# Fitting an antibody to a clostridial glutaredoxin-related protein

How does an antibody grip a surface that mixes aromatic rings, aliphatic side chains, acidic groups and exposed loop backbone? Nonpolar groups benefit from burial, while polar groups need partners to replace the water they lose. This site on a glutaredoxin-related protein from Clostridia poses both problems at once.

Target sequence: MIKIYGMPTCPYCDYVHEQIKGREDEFEYINIGENIRNMGAFTRLRDTNPAFDHCKEIGDVGIPAFVFEDGRVSIDPADAGLIEYGTPGACSIDDHKNGRKGC

Starting antibody, heavy and light variable domains: VH: EVQLVQSGAEVKKPGESLKISCKGSGYTFTKYAIGWVRQMPGKGLEWMGIIFPKISFARYSPSFQGQVTISADKSISTAYLQWSSLKASDTAMYYCARESGVTKAEYEVQYWGQGTLVTVSS VL: QSVLTQPPSVSGAPGQRVTISCTGSSSNIGIGFAVHWYQQLPGTAPKLLIYGNNNRPSGVPDRFSGSKSGTSASLAITGLQSEDEADYYCQSLDYSASGAVFGGGTKLTVL

Co-folded model of the target and the binder:
Amino acid sequence: MIKIYGMPTCPYCDYVHEQIKGREDEFEYINIGENIRNMGAFTRLRDTNPAFDHCKEIGDVGIPAFVFEDGRVSIDPADAGLIEYGTPGACSIDDHKNGRKGC
Amino acid sequence: EVQLVQSGAEVKKPGESLKISCKGSGYTFTKYAIGWVRQMPGKGLEWMGIIFPKISFARYSPSFQGQVTISADKSISTAYLQWSSLKASDTAMYYCARESGVTKAEYEVQYWGQGTLVTVSS
Amino acid sequence: QSVLTQPPSVSGAPGQRVTISCTGSSSNIGIGFAVHWYQQLPGTAPKLLIYGNNNRPSGVPDRFSGSKSGTSASLAITGLQSEDEADYYCQSLDYSASGAVFGGGTKLTVL
Repeated sequence: MIKIYGMPTCPYCDYVHEQIKGREDEFEYINIGENIRNMGAFTRLRDTNPAFDHCKEIGDVGIPAFVFEDGRVSIDPADAGLIEYGTPGACSIDDHKNGRKGC
Repeated sequence: EVQLVQSGAEVKKPGESLKISCKGSGYTFTKYAIGWVRQMPGKGLEWMGIIFPKISFARYSPSFQGQVTISADKSISTAYLQWSSLKASDTAMYYCARESGVTKAEYEVQYWGQGTLVTVSS
Repeated sequence: QSVLTQPPSVSGAPGQRVTISCTGSSSNIGIGFAVHWYQQLPGTAPKLLIYGNNNRPSGVPDRFSGSKSGTSASLAITGLQSEDEADYYCQSLDYSASGAVFGGGTKLTVL
């Protein structure tokens, strides 16, 4: 079962949540705004996993985030078999500054 | 170049319907959300809502929920903002804007349409 | 009342530094959502000026900078120039509004 860390106010989290309706045997949605335990679990994940390095650089929270059964972490819905949003992988600050196609 | 081109200015009467458009080009239309922003004459920017065209998923700001319809036709790379019955208070400039694609949890917009002025008067 | 409060106007002389505040709450900036800033020159569409609290898009001069602390954010403009005369808006997600919200806007006058 893939864990998804997200929050209702985040539009991309709602975009992902819409796709997993009826697929609760594949995905567990974890609302980080619901309680301090969920926030703490996400914060420890974000602080220790290189998948969030770019998010930290640009001030992005890093949600929705996907944690696979084997412990792999991704911020790309396509890695979880979901319909992606934006360019695959986050645009870097250098990509944005240099006018990379699609950024 | 990423471009958003909006439909032309509209002069309408109260009670009439209206659908204004925002055509995206220079990027893959279905990969990015499009937001709608209202600016009443002499006033600030107001977030109306967004659409994710790939799955036709729209979200509305609470003050606009039930007041407008946000939709998209991905076959022609176009987003829409629609009223079933205009009010004089709908007189405003309306902008469409595409997300930057840089942050995933936040919703900053980088590419803006030129705006569509809607005037509703009797 | 705007969810994000900005002063209605600020002014400065050419070459000076000005700051524009954006005061939020625990439902937006205080919960950890980033602040983005937009510049709107007279008669034009808004332009993204700062994103993710303190990042500049390509083409935005480094005399524009952003910061965030607690429930508030600030846009700083140094070396003020006449072309900086515009309206400035902050933006954040807001949990109570279930989405994005703009500040009320600040008119910057260059004296």

All complexes here are modeled, and the binding outcomes are predictions rather than measurements. Numbering runs sequentially along each chain, not by an antibody convention. Each variant is made from, and compared with, the parent sequence, meaning the best design so far.

## Heavy Ile55Tyr

Heavy Ile55, in CDR-H2, rests against target Tyr15. Does a tyrosine here weaken the interaction?

Yes, predicted binding is far weaker. The variant cannot be placed reliably on the target, so crowding by the larger ring is only a guess. Isoleucine stays.

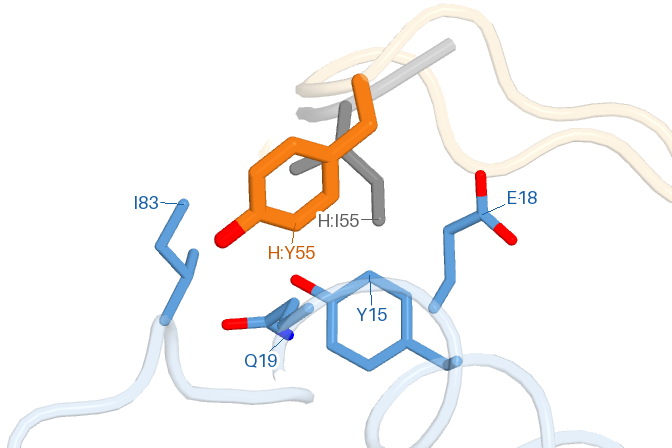
Heavy Ile55Tyr overlaid on the parent's pose, with the old side chain gray, the new one orange, and target Tyr15, Glu18, Gln19 and Ile83 blue. In every panel, a dashed line is a polar contact in that particular model; the text follows the consensus of the predictions, so the two can differ.

## Light Ala100Ile

Light Ala100, in CDR-L3, has no consistent contact with the target. Say it becomes isoleucine: gain, loss, or no real change?

A predicted gain. Light Ile100 reaches target Pro11, probably covering nonpolar surface that alanine is too short to meet. Light Ile31 also meets target Met39, and light Phe33 trades target Thr9 for Val61. The mutation joins the parent sequence.

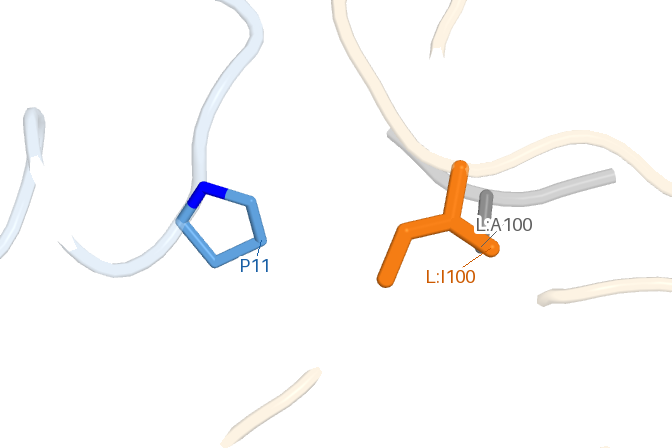
Light Ala100Ile with target Pro11.

## Heavy Phe52Ser and Lys104Pro

Heavy Phe52, in CDR-H2, lies against target Pro11, Tyr15 and Tyr85. Heavy Lys104, in CDR-H3, touches target Tyr12 and hydrogen-bonds to the target Thr87 backbone, while its own backbone bonds to target Asp60. Do serine and proline bring about stronger binding?

No, predicted binding weakens sharply, and no dependable pose emerges. Serine removes an aromatic surface and proline removes a backbone hydrogen-bond donor, so either could be responsible. Neither is kept.

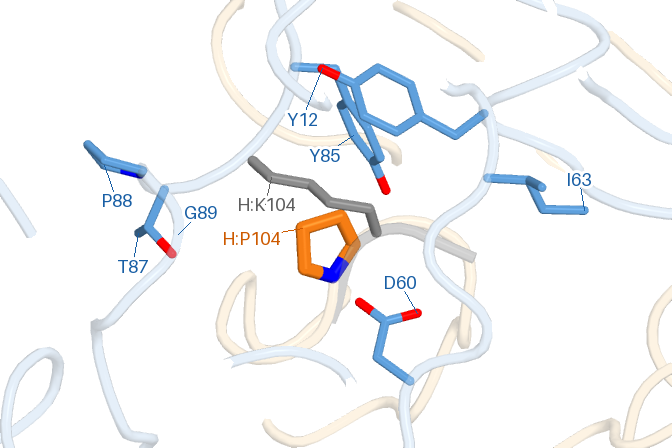
Heavy Lys104Pro overlaid on the parent's pose, with target residues including Tyr12, Asp60 and Thr87.

## Heavy Arg98Trp

Heavy Arg98, at the base of CDR-H3, hydrogen-bonds to target His96. Does tryptophan weaken the interaction?

No, the modeled interaction tightens. The indole lies against target His96, the heavy Ser100 backbone gains hydrogen bonds to target Thr87, and heavy Val102 meets that threonine too, although heavy Glu99 loses its packing against target Tyr85. Replacing the charged arginine may let the loop settle more favorably. Tryptophan is carried forward.

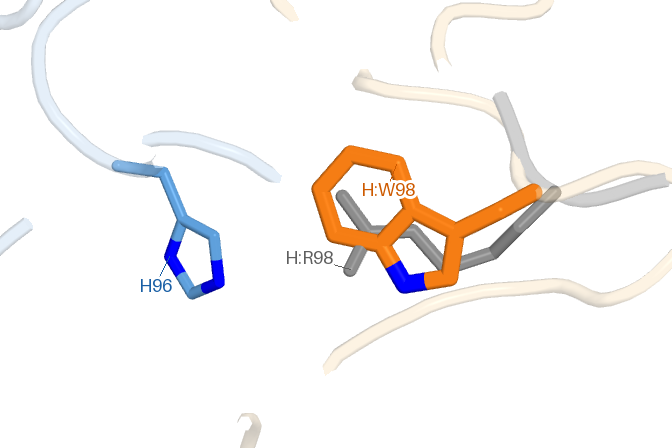
Heavy Arg98Trp with target His96.

## Light Tyr51Phe

Light Tyr51, a framework residue, touches target Ile93. Suppose phenylalanine replaces it: gain, loss, or no real change?

A predicted loss, so tyrosine stays. The ring still meets target Ile93, but hydrogen bonds disappear between light Ser58 and target Asp94, heavy Gln110 and target Ile93, and heavy Lys104 and target Tyr85. The hydroxyl may help organize the interface indirectly.

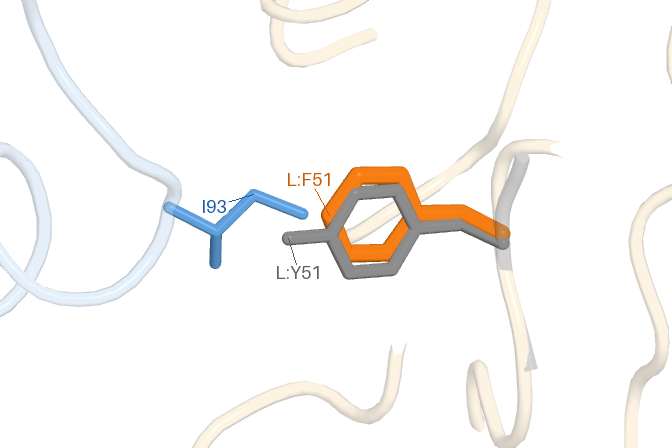
Light Tyr51Phe with target Ile93.

## Heavy Val102Ser

Heavy Val102, in CDR-H3, nestles against target Thr87 and Ile93. Does serine give stronger binding than the parent sequence?

No, computed binding is much weaker. Serine only grazes target Ile58, Cys91, Ser92 and Ile93, and heavy Ser100 and Lys104 lose their hydrogen bonds to target Thr87. Valine's nonpolar branches probably brace the loop for those bonds, and it is retained.

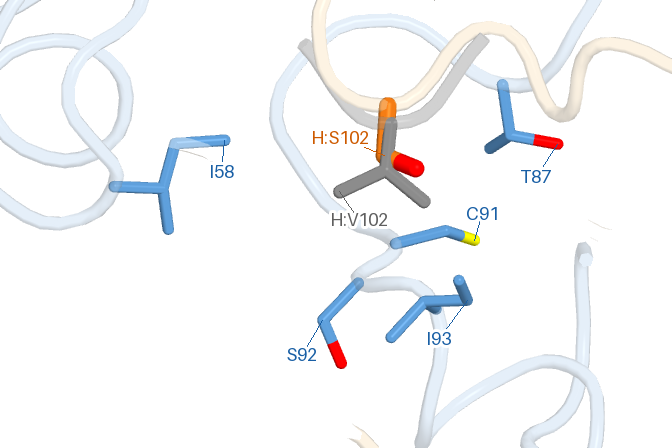
Heavy Val102Ser with target Ile58, Thr87, Cys91, Ser92 and Ile93.

## Heavy Gly101Tyr and Tyr107Met

In CDR-H3, heavy Gly101 skims target Tyr85, Gly86 and Thr87, while heavy Tyr107 brushes target Pro11. Do tyrosine and methionine in their places weaken the interaction?

Yes, the pair is predicted to weaken it and is dropped. Heavy Tyr101 presses on target Gly86 and Thr87, and heavy Met107 on target Pro11 and Tyr85, but heavy Ser100 and Val102 lose their hold on target Thr87. The added packing may not repay that loss, though neither mutation can be blamed alone.

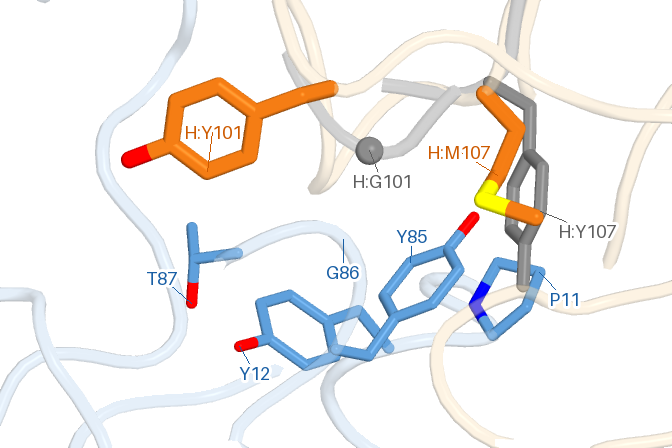
Heavy Gly101Tyr and Tyr107Met with target Pro11, Tyr12, Tyr85, Gly86 and Thr87.

## Heavy Phe52Lys

Heavy Phe52 sits among the rings of target Pro11, Tyr15 and Tyr85. Say lysine takes its place: gain, loss, or no real change?

A large predicted loss, with no trustworthy pose to inspect. Together with the serine-containing variant, this suggests that the cluster prefers an aromatic partner to a polar or charged one. Phenylalanine remains.

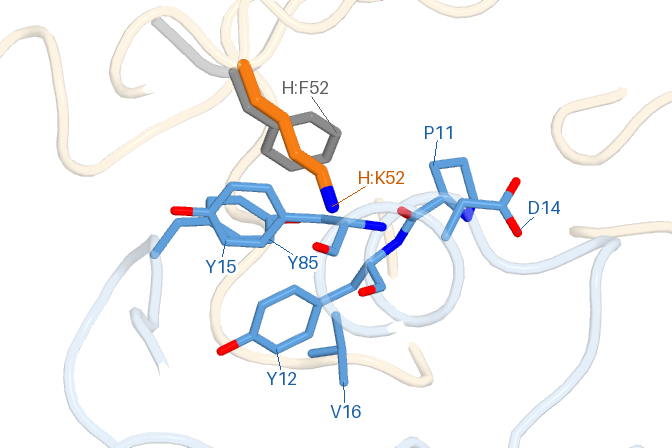
Heavy Phe52Lys overlaid on the parent's pose, with target residues including Pro11, Tyr15 and Tyr85.

## Heavy Tyr111Trp

Heavy Tyr111, at the end of CDR-H3, makes only glancing contact with target Lys97. Does tryptophan bring about stronger binding?

No, predicted binding roughly matches that of the parent sequence, which stands. Tryptophan finds no lasting target contact, and one aromatic ring seems to serve about as well as the other.

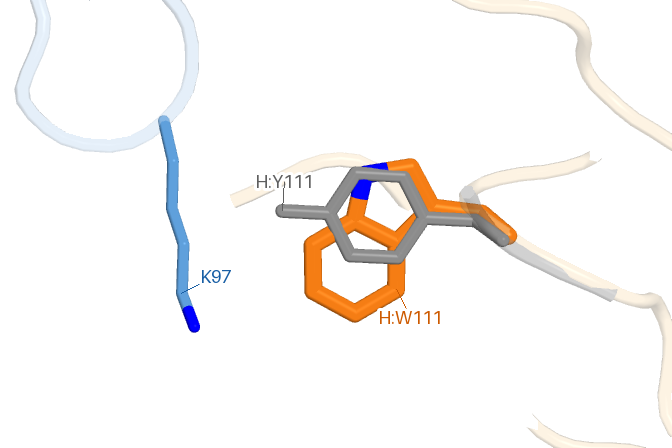
Heavy Tyr111Trp with target Lys97.

## Heavy Tyr111Asn

Now the same heavy Tyr111, just within reach of target Lys97, becomes asparagine. Does this weaken the interaction?

Yes, the predicted weakening is severe, and tyrosine stays. Asparagine also lacks a stable target contact, but here the pose shifts. Heavy Trp47 meets target Pro11, while heavy Ala33 leaves target Tyr85 and heavy Ser100 loses its bonds to target Thr87. Since tryptophan is tolerated, a large ring may support the antibody's own loop structure.

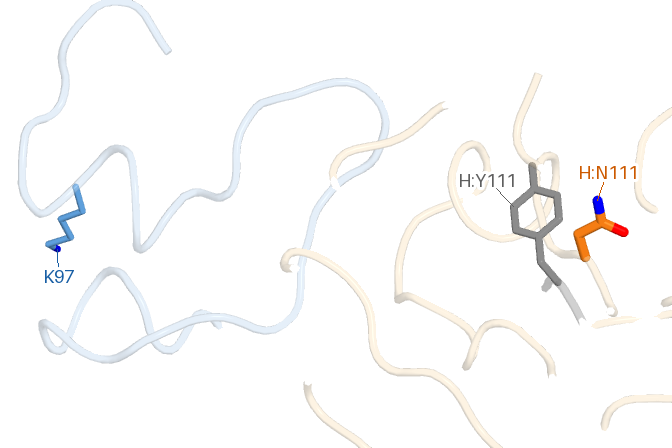
Heavy Tyr111Asn with target Lys97.

## Heavy Trp98Gln and Glu99Asn

Heavy Trp98 leans on target His96, and heavy Glu99 hydrogen-bonds to target Tyr85. Suppose they become glutamine and asparagine: gain, loss, or no real change?

A computed gain, and both enter the parent sequence. The new side chains hardly reach those partners, but heavy Tyr32 now packs against and hydrogen-bonds to target His96, and heavy Ile50 meets target Pro11. Heavy Ala105 loses a backbone bond to target Ile63. The benefit may come from neighbors repositioning, and it cannot be assigned to either mutation.

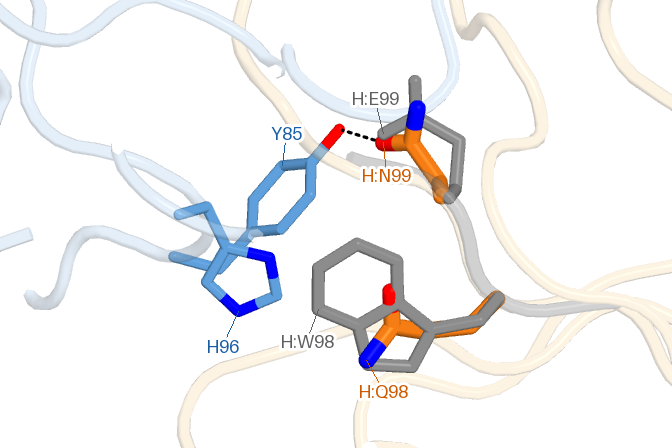
Heavy Trp98Gln and Glu99Asn with target Tyr85 and His96.

## Heavy Phe57Leu

Heavy Phe57, in CDR-H2, spans Asp14, Tyr15 and Glu18 on a target helix. Does leucine bring about stronger binding?

No, modeled binding weakens. Leucine reaches only target Glu18, and among other rearrangements heavy Ile50 loses target Pro11. A broad ring probably covers this helix face better than a branched chain, so phenylalanine's advantage may lie in shape. It is kept.

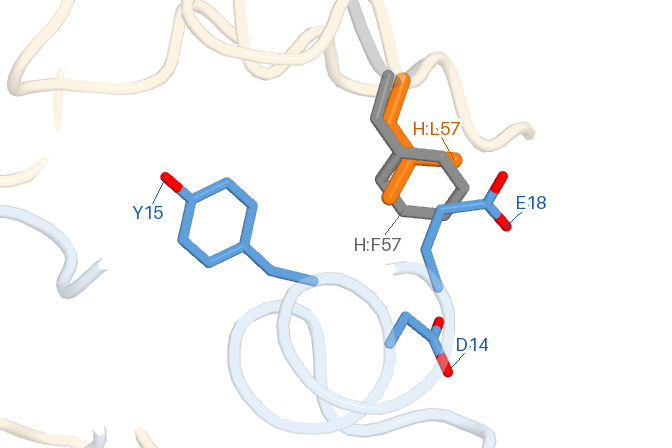
Heavy Phe57Leu with target Asp14, Tyr15 and Glu18.

## Heavy Ala105Arg

Heavy Ala105, in CDR-H3, touches target Ile63 and hydrogen-bonds through its backbone to target Asp60. Does arginine weaken the interaction?

Yes, by a wide predicted margin, and alanine stays. Arginine contacts target Tyr12, Asp60, Ile63 and Ile75 and bonds to the target backbone at Ile63, Pro64 and Ile75. However, the pose moves, separating heavy Tyr32 from target His96 and heavy Ile50 from target Pro11. Accommodating the long side chain apparently costs more than its contacts return.

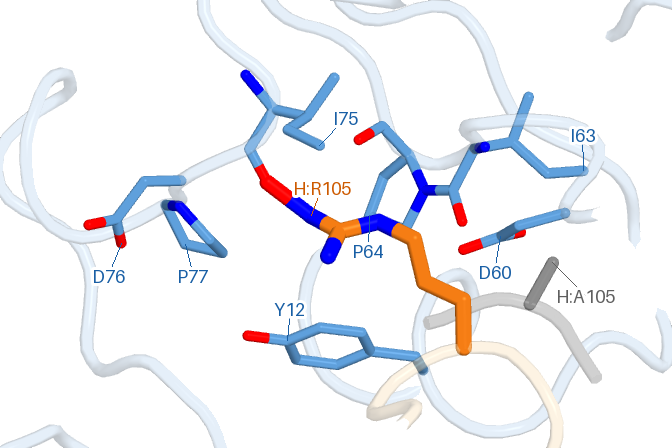
Heavy Ala105Arg with target residues including Tyr12, Asp60, Ile63, Pro64 and Ile75.

## Heavy Lys31Arg

Heavy Lys31, in CDR-H1, touches target Pro88 and pairs backbone to backbone with target Gly86. Say it becomes arginine: gain, loss, or no real change?

No real change is predicted, and the parent sequence keeps lysine. Arginine preserves the backbone pairing, bonds further to target Gly86 and forms a salt bridge with target Glu84. The cost of taking those charges out of water may offset their attraction.

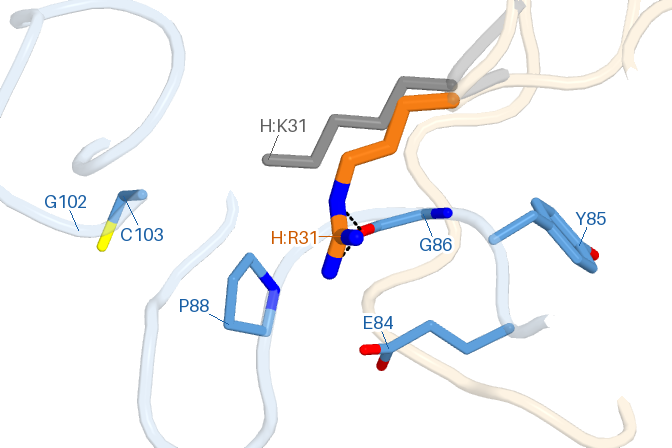
Heavy Lys31Arg with target residues including Glu84, Gly86 and Pro88.

## Heavy Ala33Phe

Heavy Ala33, in CDR-H1, sits against target Tyr85. Does phenylalanine bring about stronger binding?

No, predicted binding falls steeply, and alanine remains. The ring still meets target Tyr85, but hydrogen bonds vanish between heavy Tyr32 and target His96 and between heavy Ser100 and target Thr87. The extra bulk probably props the surfaces apart.

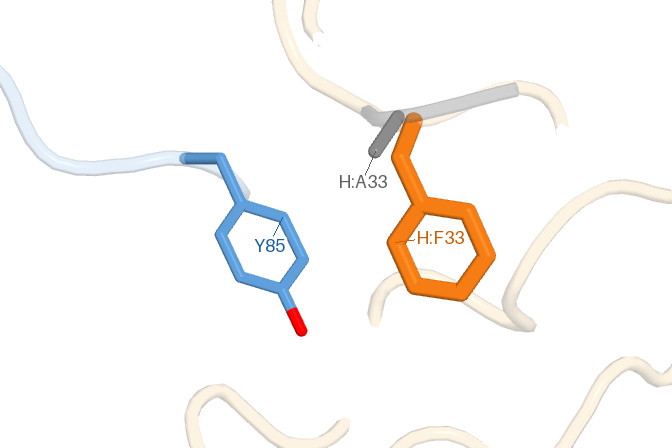
Heavy Ala33Phe with target Tyr85.

## What the target wants

The best design in the series differs from the start by light Ala100Ile, heavy Arg98Gln and heavy Glu99Asn, and it is predicted to bind far better.

Its sequence: VH: EVQLVQSGAEVKKPGESLKISCKGSGYTFTKYAIGWVRQMPGKGLEWMGIIFPKISFARYSPSFQGQVTISADKSISTAYLQWSSLKASDTAMYYCAQNSGVTKAEYEVQYWGQGTLVTVSS VL: QSVLTQPPSVSGAPGQRVTISCTGSSSNIGIGFAVHWYQQLPGTAPKLLIYGNNNRPSGVPDRFSGSKSGTSASLAITGLQSEDEADYYCQSLDYSASGIVFGGGTKLTVL

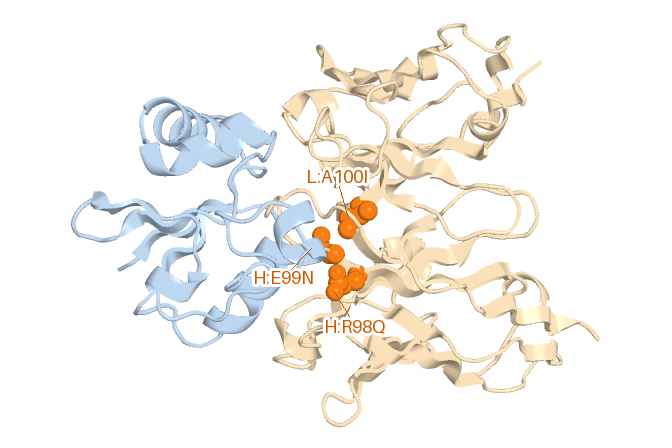
The whole final complex, with the target pale blue, the antibody pale orange, and side chains that differ from the start as orange spheres.

Around target Pro11 and Tyr15, the predictions favor fitted nonpolar cover: phenylalanine at heavy 52 and 57, and isoleucine at heavy 55 and light 100. Along the target loops bearing Asp60, Gly86 and Thr87, they favor backbone hydrogen bonds, accompanied by valine at heavy 102 and small side chains at heavy 33 and 105.

In supporting positions, they favor the neutral pair of heavy Gln98 and Asn99, an aromatic ring at heavy 111 and tyrosine at light 51. Heavy 31 accepts lysine or arginine.

They disfavor polar replacements at the nonpolar contacts and added bulk where alanine already touches the target. New contacts deserve particular caution when they come with a shifted pose or the loss of hydrogen bonds to target Thr87.